# Editing an antibody Fv against a bacterial SHSP domain-containing protein

Target sequence: MEEQVRRGFDALLEAHKTSASFRPAADLYETTQGLVLRLELAGMAPGDVSLTLTGRELVVRGRRRPPPPEGIRRFVHLEMAFGMFERSFSLPIPIDPQGVEACYLDGILEVHLPRKTPQTRTIPVNASPAGE

Starting Fv: VH: EVQLVQSGAEVKKPGSSVKVSCKASGGSSSYYAFSWVRQAPGQGLEWMGGIILYNGAANYAQKFQGRVTITADESTSTAYMELSSLRSEDTAVYYCARKDLLDDGGTSWGQGTLVTVSS VL: NFMLTQPHSVSESPGKTVTISCTRSSGSIEDSGAYWYQQRPGSAPTTVIYRSDKRPSGVPDRFSGSIDSSSNSASLTISGLKTEDEADYYCQSYEIISSIRVFGGGTKLTVL

Folding the sequences together gives this model.
């Protein structure tokens, strides 16, 4: 009896973990300089987040930790998502990966992705054809 | 052409605070990231911290965490750096530097502000 | 945090080419890139290279920058060396998420 009740409780906790997977809300918008990505990442430190830019794909990964289990007797209300997350974004314009800037304020991670500027090329001209 | 103009030189006693200003002229945009960098006599450049003008997001080098406060006034395009609990080792030239998020020309530098800490 | 290591000094004759290295201790320098600043005695720094290989307006094309991912390093190369290039040169890199920036120790370039 007690064993079956405990198994039922554990199954409910696992169901919550699965249904409450952490998927932060995000906005991606374009400015004259490039793109801006904003993510709702309350309760995280900058060290818990990573960015990967490969071609036109930006991947943001991180982890939000659950409360420590010590001392928890029961969950009276359980809605916060936690754990690993990964968000992938297709970028509509080319980005210079070496100009990416980020800031974290009030639970919002804001990432500035500068537009890749066309490179001006100097076309060599033979300057001494007749005088040689 | 954007110019960064810093407040004038200061002489301070140990234990006091200093606040240096850095005003960008010729621009009305709030898409700037300001950095504060210092250089002690005969030494290299040392990054202290920075701020994004439009939202006030600030970050600091670990060495200065707790002693430095960087703020900005978007309406005047001005960044400020306040360093507290001054010591003789804080004698340096303090530079502001700015990256324009809308311009890809790199970093502009202010003229520097000499802060001398002596008893 | 990470460190950027530069040689303390380099010297070379006018007209020659010099390369100043900048090695990052941890994290990929290719991911954030490198920035290079020139500082003449008594003057504020000026930017000579941004985003690893780009020149601001007014910087001569004899200044160039590059990244070597295998050694986790950046290089500043000055060709056609002139006496006015005699200065201190600093590299800088950063951590993208935390926005922490780090300068190298600087390299004194002497033109003999």
């Amino acid at each position: 009896m007690e064993e079956q009740v405990r198994r039922g409780f554990d199954a409910l906790l696992e169901a919550h973990k699965t249904s409450a997977s952490f998927r932060p809300a995000a906005d991606l918008y374009e400015t004259t300089q490039g793109l801006v990505l904003r993510l709702e990442l309350a309760g995280m430190a900058p060290g818990d987040v990573s960015l990967t830019l490969t071609g036109r794909e930006l991947v943001v990964r991180g982890r939000r930790r659950p409360p420590p289990p010590e001392g928890i007797r029961r969950f009276v209300h359980l809605e916060m998502a936690f754990g690993m997350f990964e968000r992938s974004f297709s970028l509509p314009i080319p980005i210079d990966p070496q100009g990416v800037e980020a800031c974290y304020l009030d639970g919002i991670l804001e990432v500035h992705l500068p537009r890749k500027t066309p490179q001006t090329r100097t076309i060599p001209v033979n300057a001494s054809p007749a005088g040689e | 052409e954007v110019q960064l103009v810093q407040s004038g030189a200061e002489v301070k006693k140990p234990g006091s605070s200093v606040k240096v200003s850095c005003k960008a002229s010729g621009g009305s945009s709030s898409y700037y990231a300001f950095s504060w960098v210092r250089q002690a006599p005969g030494q290299g450049l040392e990054w202290m911290g920075g701020i994004i003008l439009y939202n006030g997001a600030a970050n600091y080098a670990q060495k200065f965490q707790g002693r430095v406060t960087i703020t900005a006034d978007e309406s005047t395009s001005t960044a400020y750096m306040e360093l507290s609990s001054l010591r003789s080792e804080d004698t340096a030239v303090y530079y502001c530097a700015r990256k324009d998020l809308l311009d890809d020309g790199g970093t502009s530098w202010g003229q520097g502000t000499l802060v001398t800490v002596s008893s | 945090n990470f460190m950027l290591t530069q040689p303390h000094s380099v010297s070379e004759s006018p007209g020659k080419t010099v390369t100043i290295s900048c090695t990052r201790s941890s994290g990929s320098i290719e991911d954030s890139g490198a920035y290079w600043y020139q500082q003449r005695p008594g003057s504020a720094p000026t930017t000579v290279i941004y985003r690893s290989d780009k020149r601001p307006s007014g910087v001569p094309d004899r200044f160039s920058g590059s990244i070597d991912s295998s050694s986790n390093s950046a290089s500043l190369t000055i060709s056609g060396l002139k006496t006015e290039d005699e200065a201190d040169y600093y590299c800088q890199s950063y951590e993208i998420i935390s926005s922490i920036r780090v300068f190298g120790g600087g390299t004194k370039l002497t033109v003999l």

The site on this small heat shock protein (SHSP) domain centered on a loop, Asp96 to Val100, and the strand that follows it, beginning with Glu101, Ala102 and Cys103. Pro46, Val49 and Leu51 offered a hydrophobic patch to the light chain, while the heavy chain reached Gln33, Glu110 and His112.

Antibody residues are marked HC (heavy chain) or LC (light chain), and unmarked residues belong to the target. Numbering is sequential along each chain. All structures and binding outcomes here were predicted by computation, not measured.

## The Gln98 loop and the strand beyond it

Round 1 made LC p.Gly33Ala in CDR-L1, where the glycine only grazed Gln98. The edit was computed to be favorable, and the variant became the reference, the running best on which further edits were made. The alanine rested against Gln98, so its methyl group probably filled a small gap, and it may also have stiffened the loop. Elsewhere, HC Tyr31 gained a hydrogen bond to Tyr29, and HC Asp104 lost its bond to Thr117.

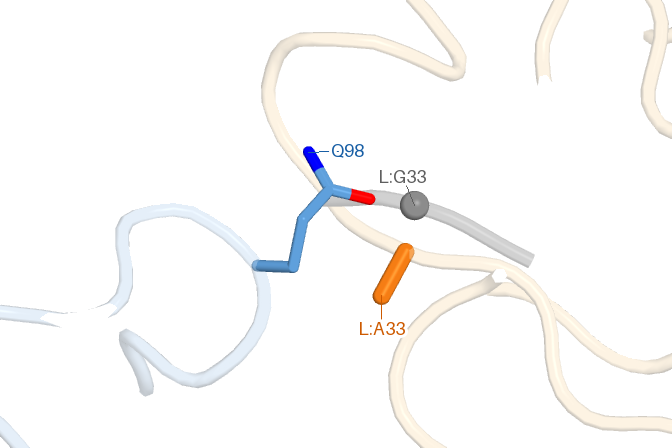
LC p.Gly33Ala beside Gln98, with the old side chain in gray, the new one in orange and the target in blue. The close-ups each come from a single predicted structure, whose polar contacts are dashed; the discussion ignores those that don't recur across predictions.

Round 2 combined LC p.Ser32Thr + LC p.Ile96Val. The CDR-L1 serine had a backbone hydrogen bond with Gln98, while the CDR-L3 isoleucine lay against Val100 and Glu101 and paired its backbone with that of Ala102. Affinity was expected to stay about the same, and the reference was kept. Both new residues preserved those contacts, although LC Tyr94 lost its hydrogen bond to the Val100 backbone. Bonds made through the backbone can plausibly survive such modest side-chain changes.

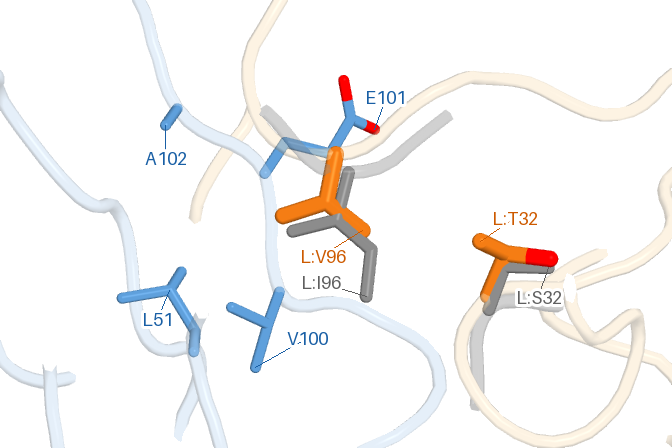
LC p.Ser32Thr + LC p.Ile96Val with target Leu51, Val100, Glu101 and Ala102.

Round 3 tried HC p.Tyr54Asn + LC p.Ala33Ser, replacing the CDR-H2 tyrosine that hydrogen-bonded to Glu110 and the alanine against Gln98. The pair was predicted to destabilize the complex severely and was dropped. The Fv could not be placed reliably, leaving no new contacts to read. Asparagine may have been too short to reach Glu110, or the serine hydroxyl may have fitted poorly where a methyl had sat, but the effects could not be separated.

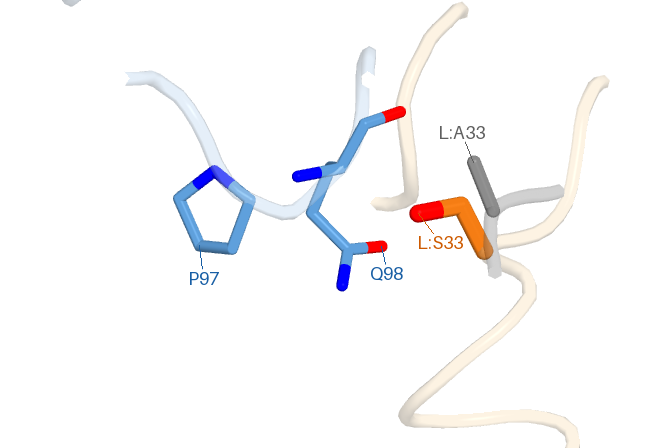
LC p.Ala33Ser laid onto the earlier design's pose, near target Pro97 and Gln98.

Round 4 introduced HC p.Ile52Thr in CDR-H2, where the isoleucine leaned on Cys103. It was computed to be strongly unfavorable, so the isoleucine stayed. No dependable binding geometry emerged. A smaller, more polar side chain may have weakened a nonpolar contact that this particular reference relied on.

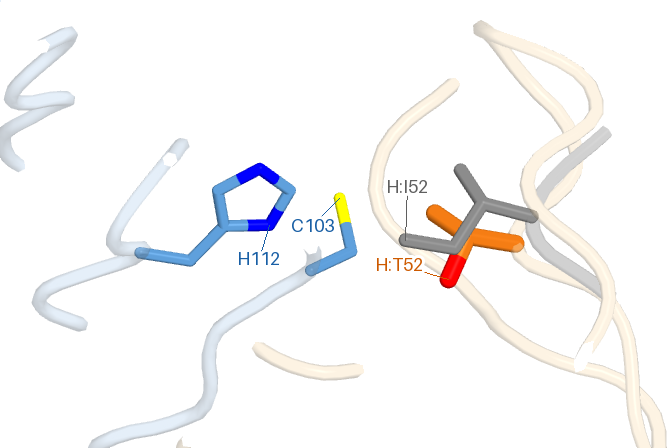
HC p.Ile52Thr with target Cys103 and His112.

Round 5 made LC p.Tyr94Glu in CDR-L3. The tyrosine hydrogen-bonded to the backbone of Gln98 and Val100 and lay against Glu101. The edit was expected to reduce affinity sharply and was discarded. The pose was again uncertain, but glutamate probably lacked the ring's reach and packing surface, and it would have brought a negative charge next to Glu101.

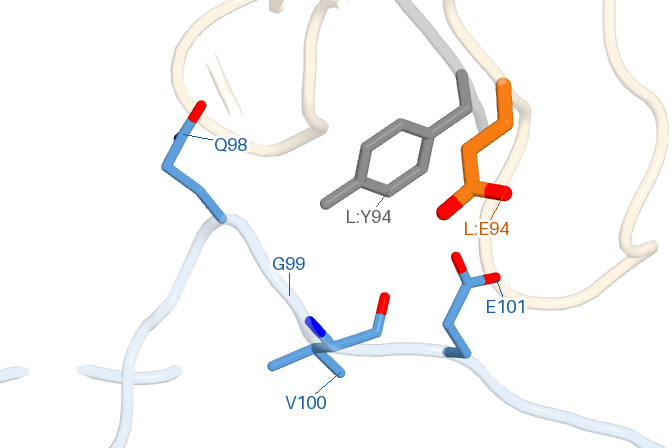
LC p.Tyr94Glu with target Gln98, Gly99, Val100 and Glu101.

## Around Pro46 and Glu101

Round 6 tested LC p.Ser98Thr, at a CDR-L3 serine that just brushed Pro46 in a target helix. It was predicted to stabilize the complex and was carried into the reference. Threonine made fuller contact with the proline, likely through its added methyl group. Nearby, LC Ile97 picked up Val49 and LC Ser99 gained a hydrogen bond to Glu101, while LC Ile96 lost contact with that glutamate.

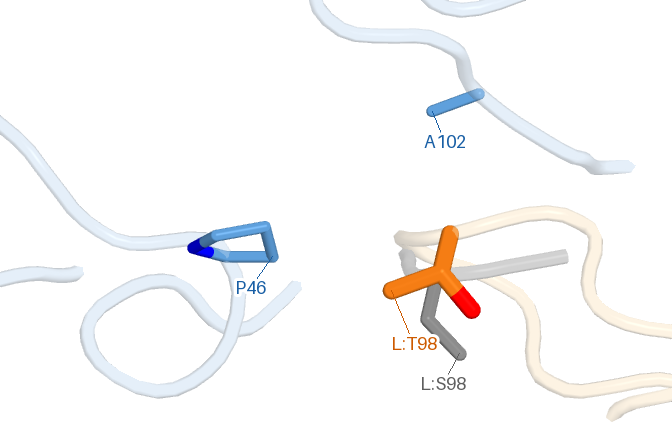
LC p.Ser98Thr with target Pro46 and Ala102.

Round 7 made HC p.Lys99Leu in CDR-H3, where the lysine formed a salt bridge with Glu101. This was computed to be highly unfavorable and was not kept. Leucine found no lasting partner on the target, and a regained hydrogen bond from HC Asp104 to Thr117 did not compensate. Glu101 apparently needed this positive charge, even with LC Arg101 also bridging to it.

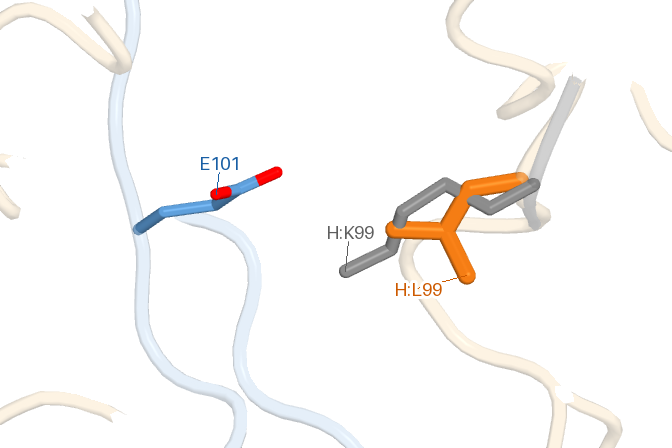
HC p.Lys99Leu with target Glu101.

Round 8 applied LC p.Thr98Pro to the threonine resting on Pro46. The edit was predicted to destabilize the complex greatly, and threonine was retained. The new proline hardly reached Pro46. The backbone pairing of LC Val/Ile position 96 with Ala102 disappeared, as did the hydrogen bonds from LC Ser99 to Glu101 and the Ala102 backbone. New packing of LC Ile96 on Glu101 and LC Ile97 on Ala102 did not offset this. Proline's constrained backbone probably bent CDR-L3 out of alignment with the strand.

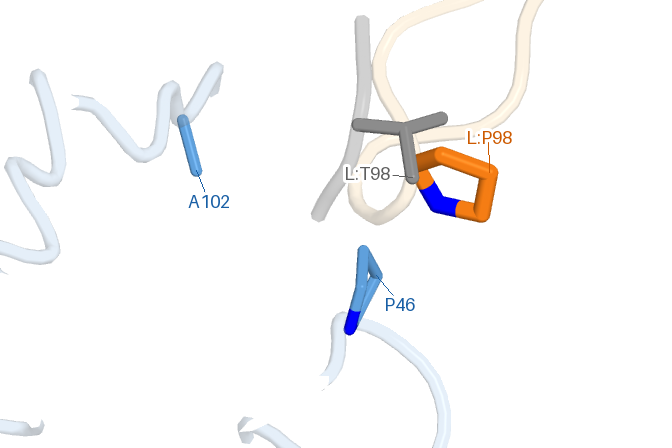
LC p.Thr98Pro with target Pro46 and Ala102.

## CDR-H2 and the target strands

Round 9 paired HC p.Tyr54His + LC p.Ile96Val. The tyrosine hydrogen-bonded to Glu110, and the isoleucine touched Val100 and shared a backbone hydrogen bond with Ala102. Together the edits were expected to enhance affinity, and both entered the reference. Histidine and valine kept the same partners, so the contacts did not explain the gain. The valine had been part of a neutral pair in round 2, but with a different companion and background, so neither edit could take the credit alone.

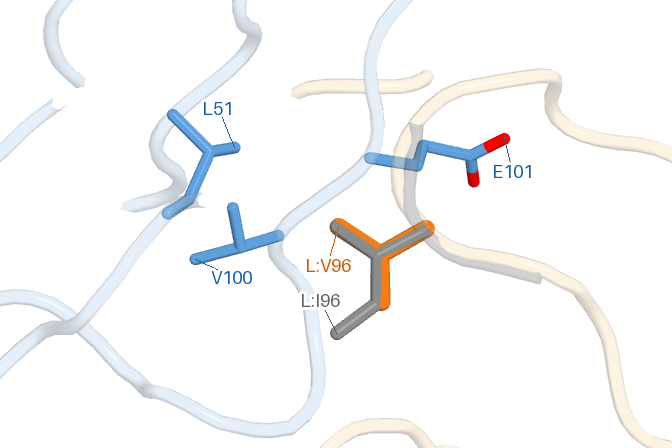
LC p.Ile96Val with target Leu51, Val100 and Glu101.

Round 10 returned to HC p.Ile52Thr, with the isoleucine still against Cys103. This time it was computed to be roughly neutral, and the reference stood. Threonine held the Cys103 contact, and LC Tyr94 gained a hydrogen bond to the Gln98 backbone. The contrast with round 4 suggested that tolerance depended on the edits adopted in between, perhaps HC His54 in the same loop, though that was not isolated.

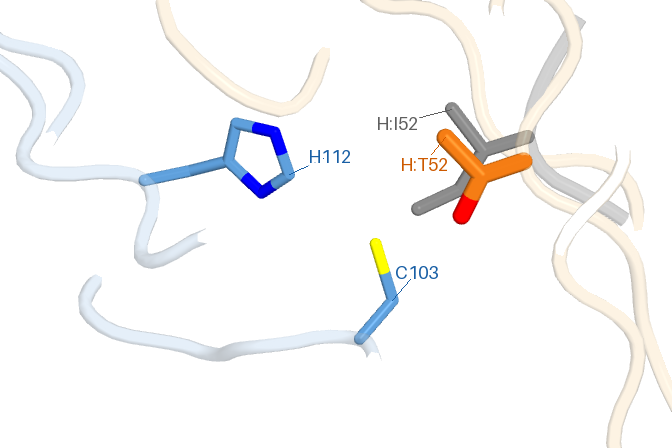
HC p.Ile52Thr beside target Cys103 and His112.

## The loops flanking the central strand

Round 11 made LC p.Ala34Val at a CDR-L1 position with no consistent target contact. Predicted stability was essentially unchanged, and the edit was left out. Valine only skimmed Gln98, while LC Ile97 lost touch with Val49. The position was probably too far from the target for the extra bulk to help.

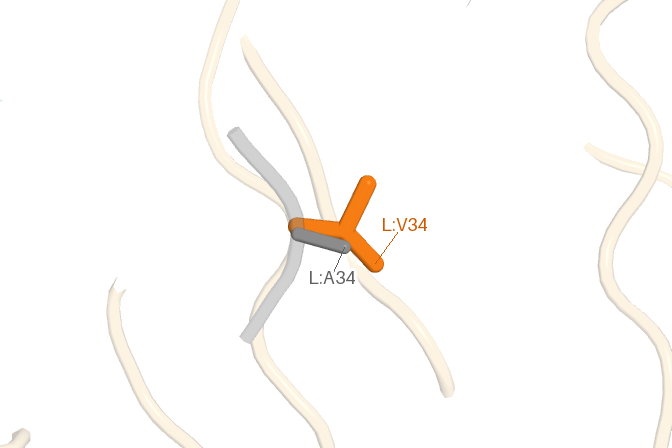
LC p.Ala34Val, with no target residue close enough to be drawn.

Round 12 combined HC p.His54Tyr + HC p.Asp103Gly. The histidine bonded to Glu110, and the CDR-H3 aspartate sat against Gln33. The pair was expected to leave affinity about level and was not adopted. Tyrosine kept the Glu110 bond, whereas glycine scarcely met Gln33. HC Tyr31 traded its Tyr29 hydrogen bond for contact with Thr31, LC Ser52 settled against Gln98, and LC Tyr94 bonded to the Gln98 backbone. Either both edits mattered little or their effects cancelled.

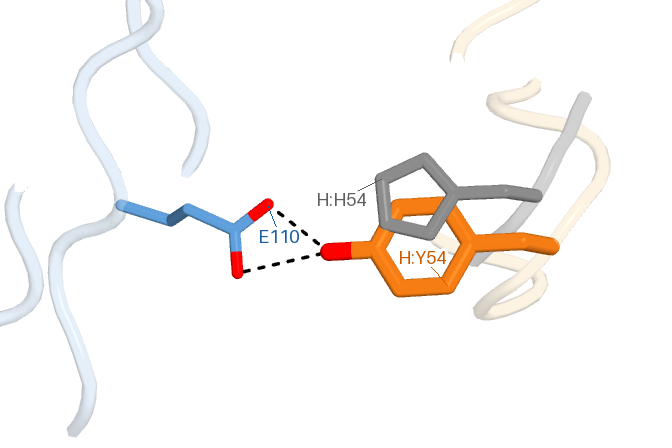
HC p.His54Tyr with target Glu110.

Round 13 tried HC p.Gly105Ser, at a CDR-H3 glycine that had no persistent contact with the target. It was computed to be about neutral, so the reference remained. Serine did not engage the target either, which likely explained the tolerance. The bond from LC Tyr94 to the Gln98 backbone appeared here too.

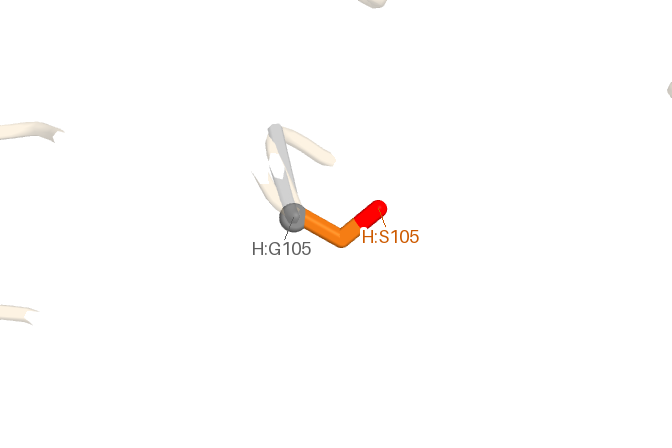
HC p.Gly105Ser, with no target residue near enough to show.

Round 14 made HC p.Tyr31Asn + LC p.Arg51Thr. The CDR-H1 tyrosine hydrogen-bonded to Tyr29 and lay against Val36 and His112. The CDR-L2 arginine formed a salt bridge with Asp96 and touched Gln98, Gly99 and Pro114. The pair was expected to reduce affinity drastically and was rejected. No trustworthy pose was obtained. Shortening both residues probably sacrificed packing as well as the charge pair, but either edit could have dominated.

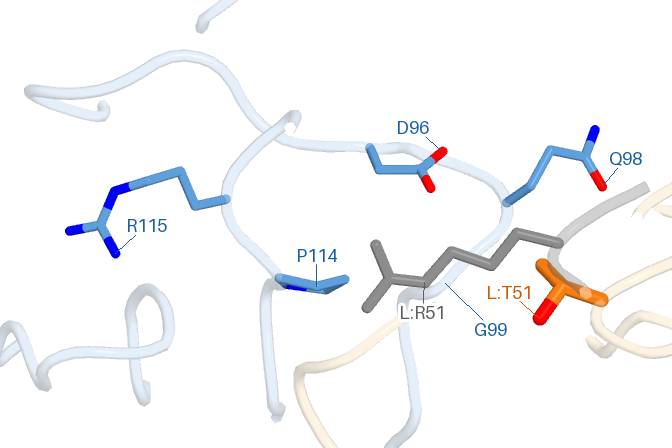
LC p.Arg51Thr with target Asp96, Gln98, Gly99, Pro114 and Arg115.

## The interface as a whole

The best design was the reference from round 9, carrying HC p.Tyr54His + LC p.Gly33Ala + LC p.Ile96Val + LC p.Ser98Thr. It was computed to be far more favorable than the starting Fv, with moderate confidence in its modelled interface.

Final Fv: VH: EVQLVQSGAEVKKPGSSVKVSCKASGGSSSYYAFSWVRQAPGQGLEWMGGIILHNGAANYAQKFQGRVTITADESTSTAYMELSSLRSEDTAVYYCARKDLLDDGGTSWGQGTLVTVSS VL: NFMLTQPHSVSESPGKTVTISCTRSSGSIEDSAAYWYQQRPGSAPTTVIYRSDKRPSGVPDRFSGSIDSSSNSASLTISGLKTEDEADYYCQSYEVITSIRVFGGGTKLTVL

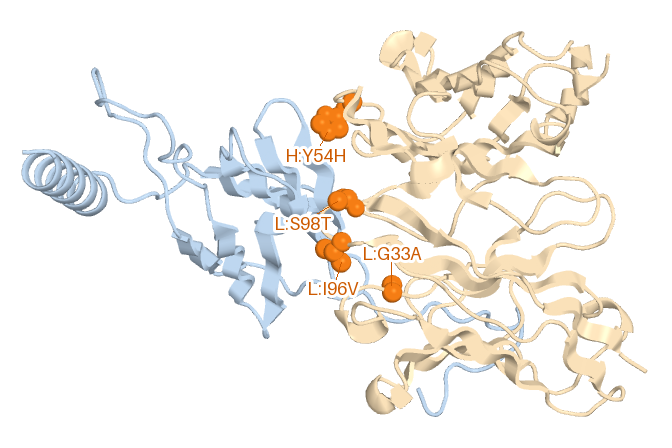
The whole final complex, with the target in pale blue, the Fv in pale orange and the side chains that differ from the start as orange spheres.

The predictions favored positive side chains opposite the target's acidic residues, most clearly HC Lys99 at Glu101. LC Arg101 shared that glutamate, and LC Arg51 and LC Lys54 paired with Asp96, although none of these was tested alone. They also favored tyrosine at LC 94 and a CDR-L3 shaped to hydrogen-bond with the Ala102 backbone, with isoleucine or valine at LC 96 against Val100.

The clearest predicted gains came from adding a methyl group where contact was marginal: alanine at LC 33 against Gln98, and threonine at LC 98 against Pro46. At HC 54, a ring able to donate a hydrogen bond, histidine or tyrosine, suited Glu110. Isoleucine at HC 52 was the safer partner for Cys103, since threonine was tolerated in only one background.

The predictions argued against an acid at LC 94, a proline at LC 98, an uncharged aliphatic residue at HC 99, asparagine at HC 54 combined with serine at LC 33, and shortening HC Tyr31 and LC Arg51 together.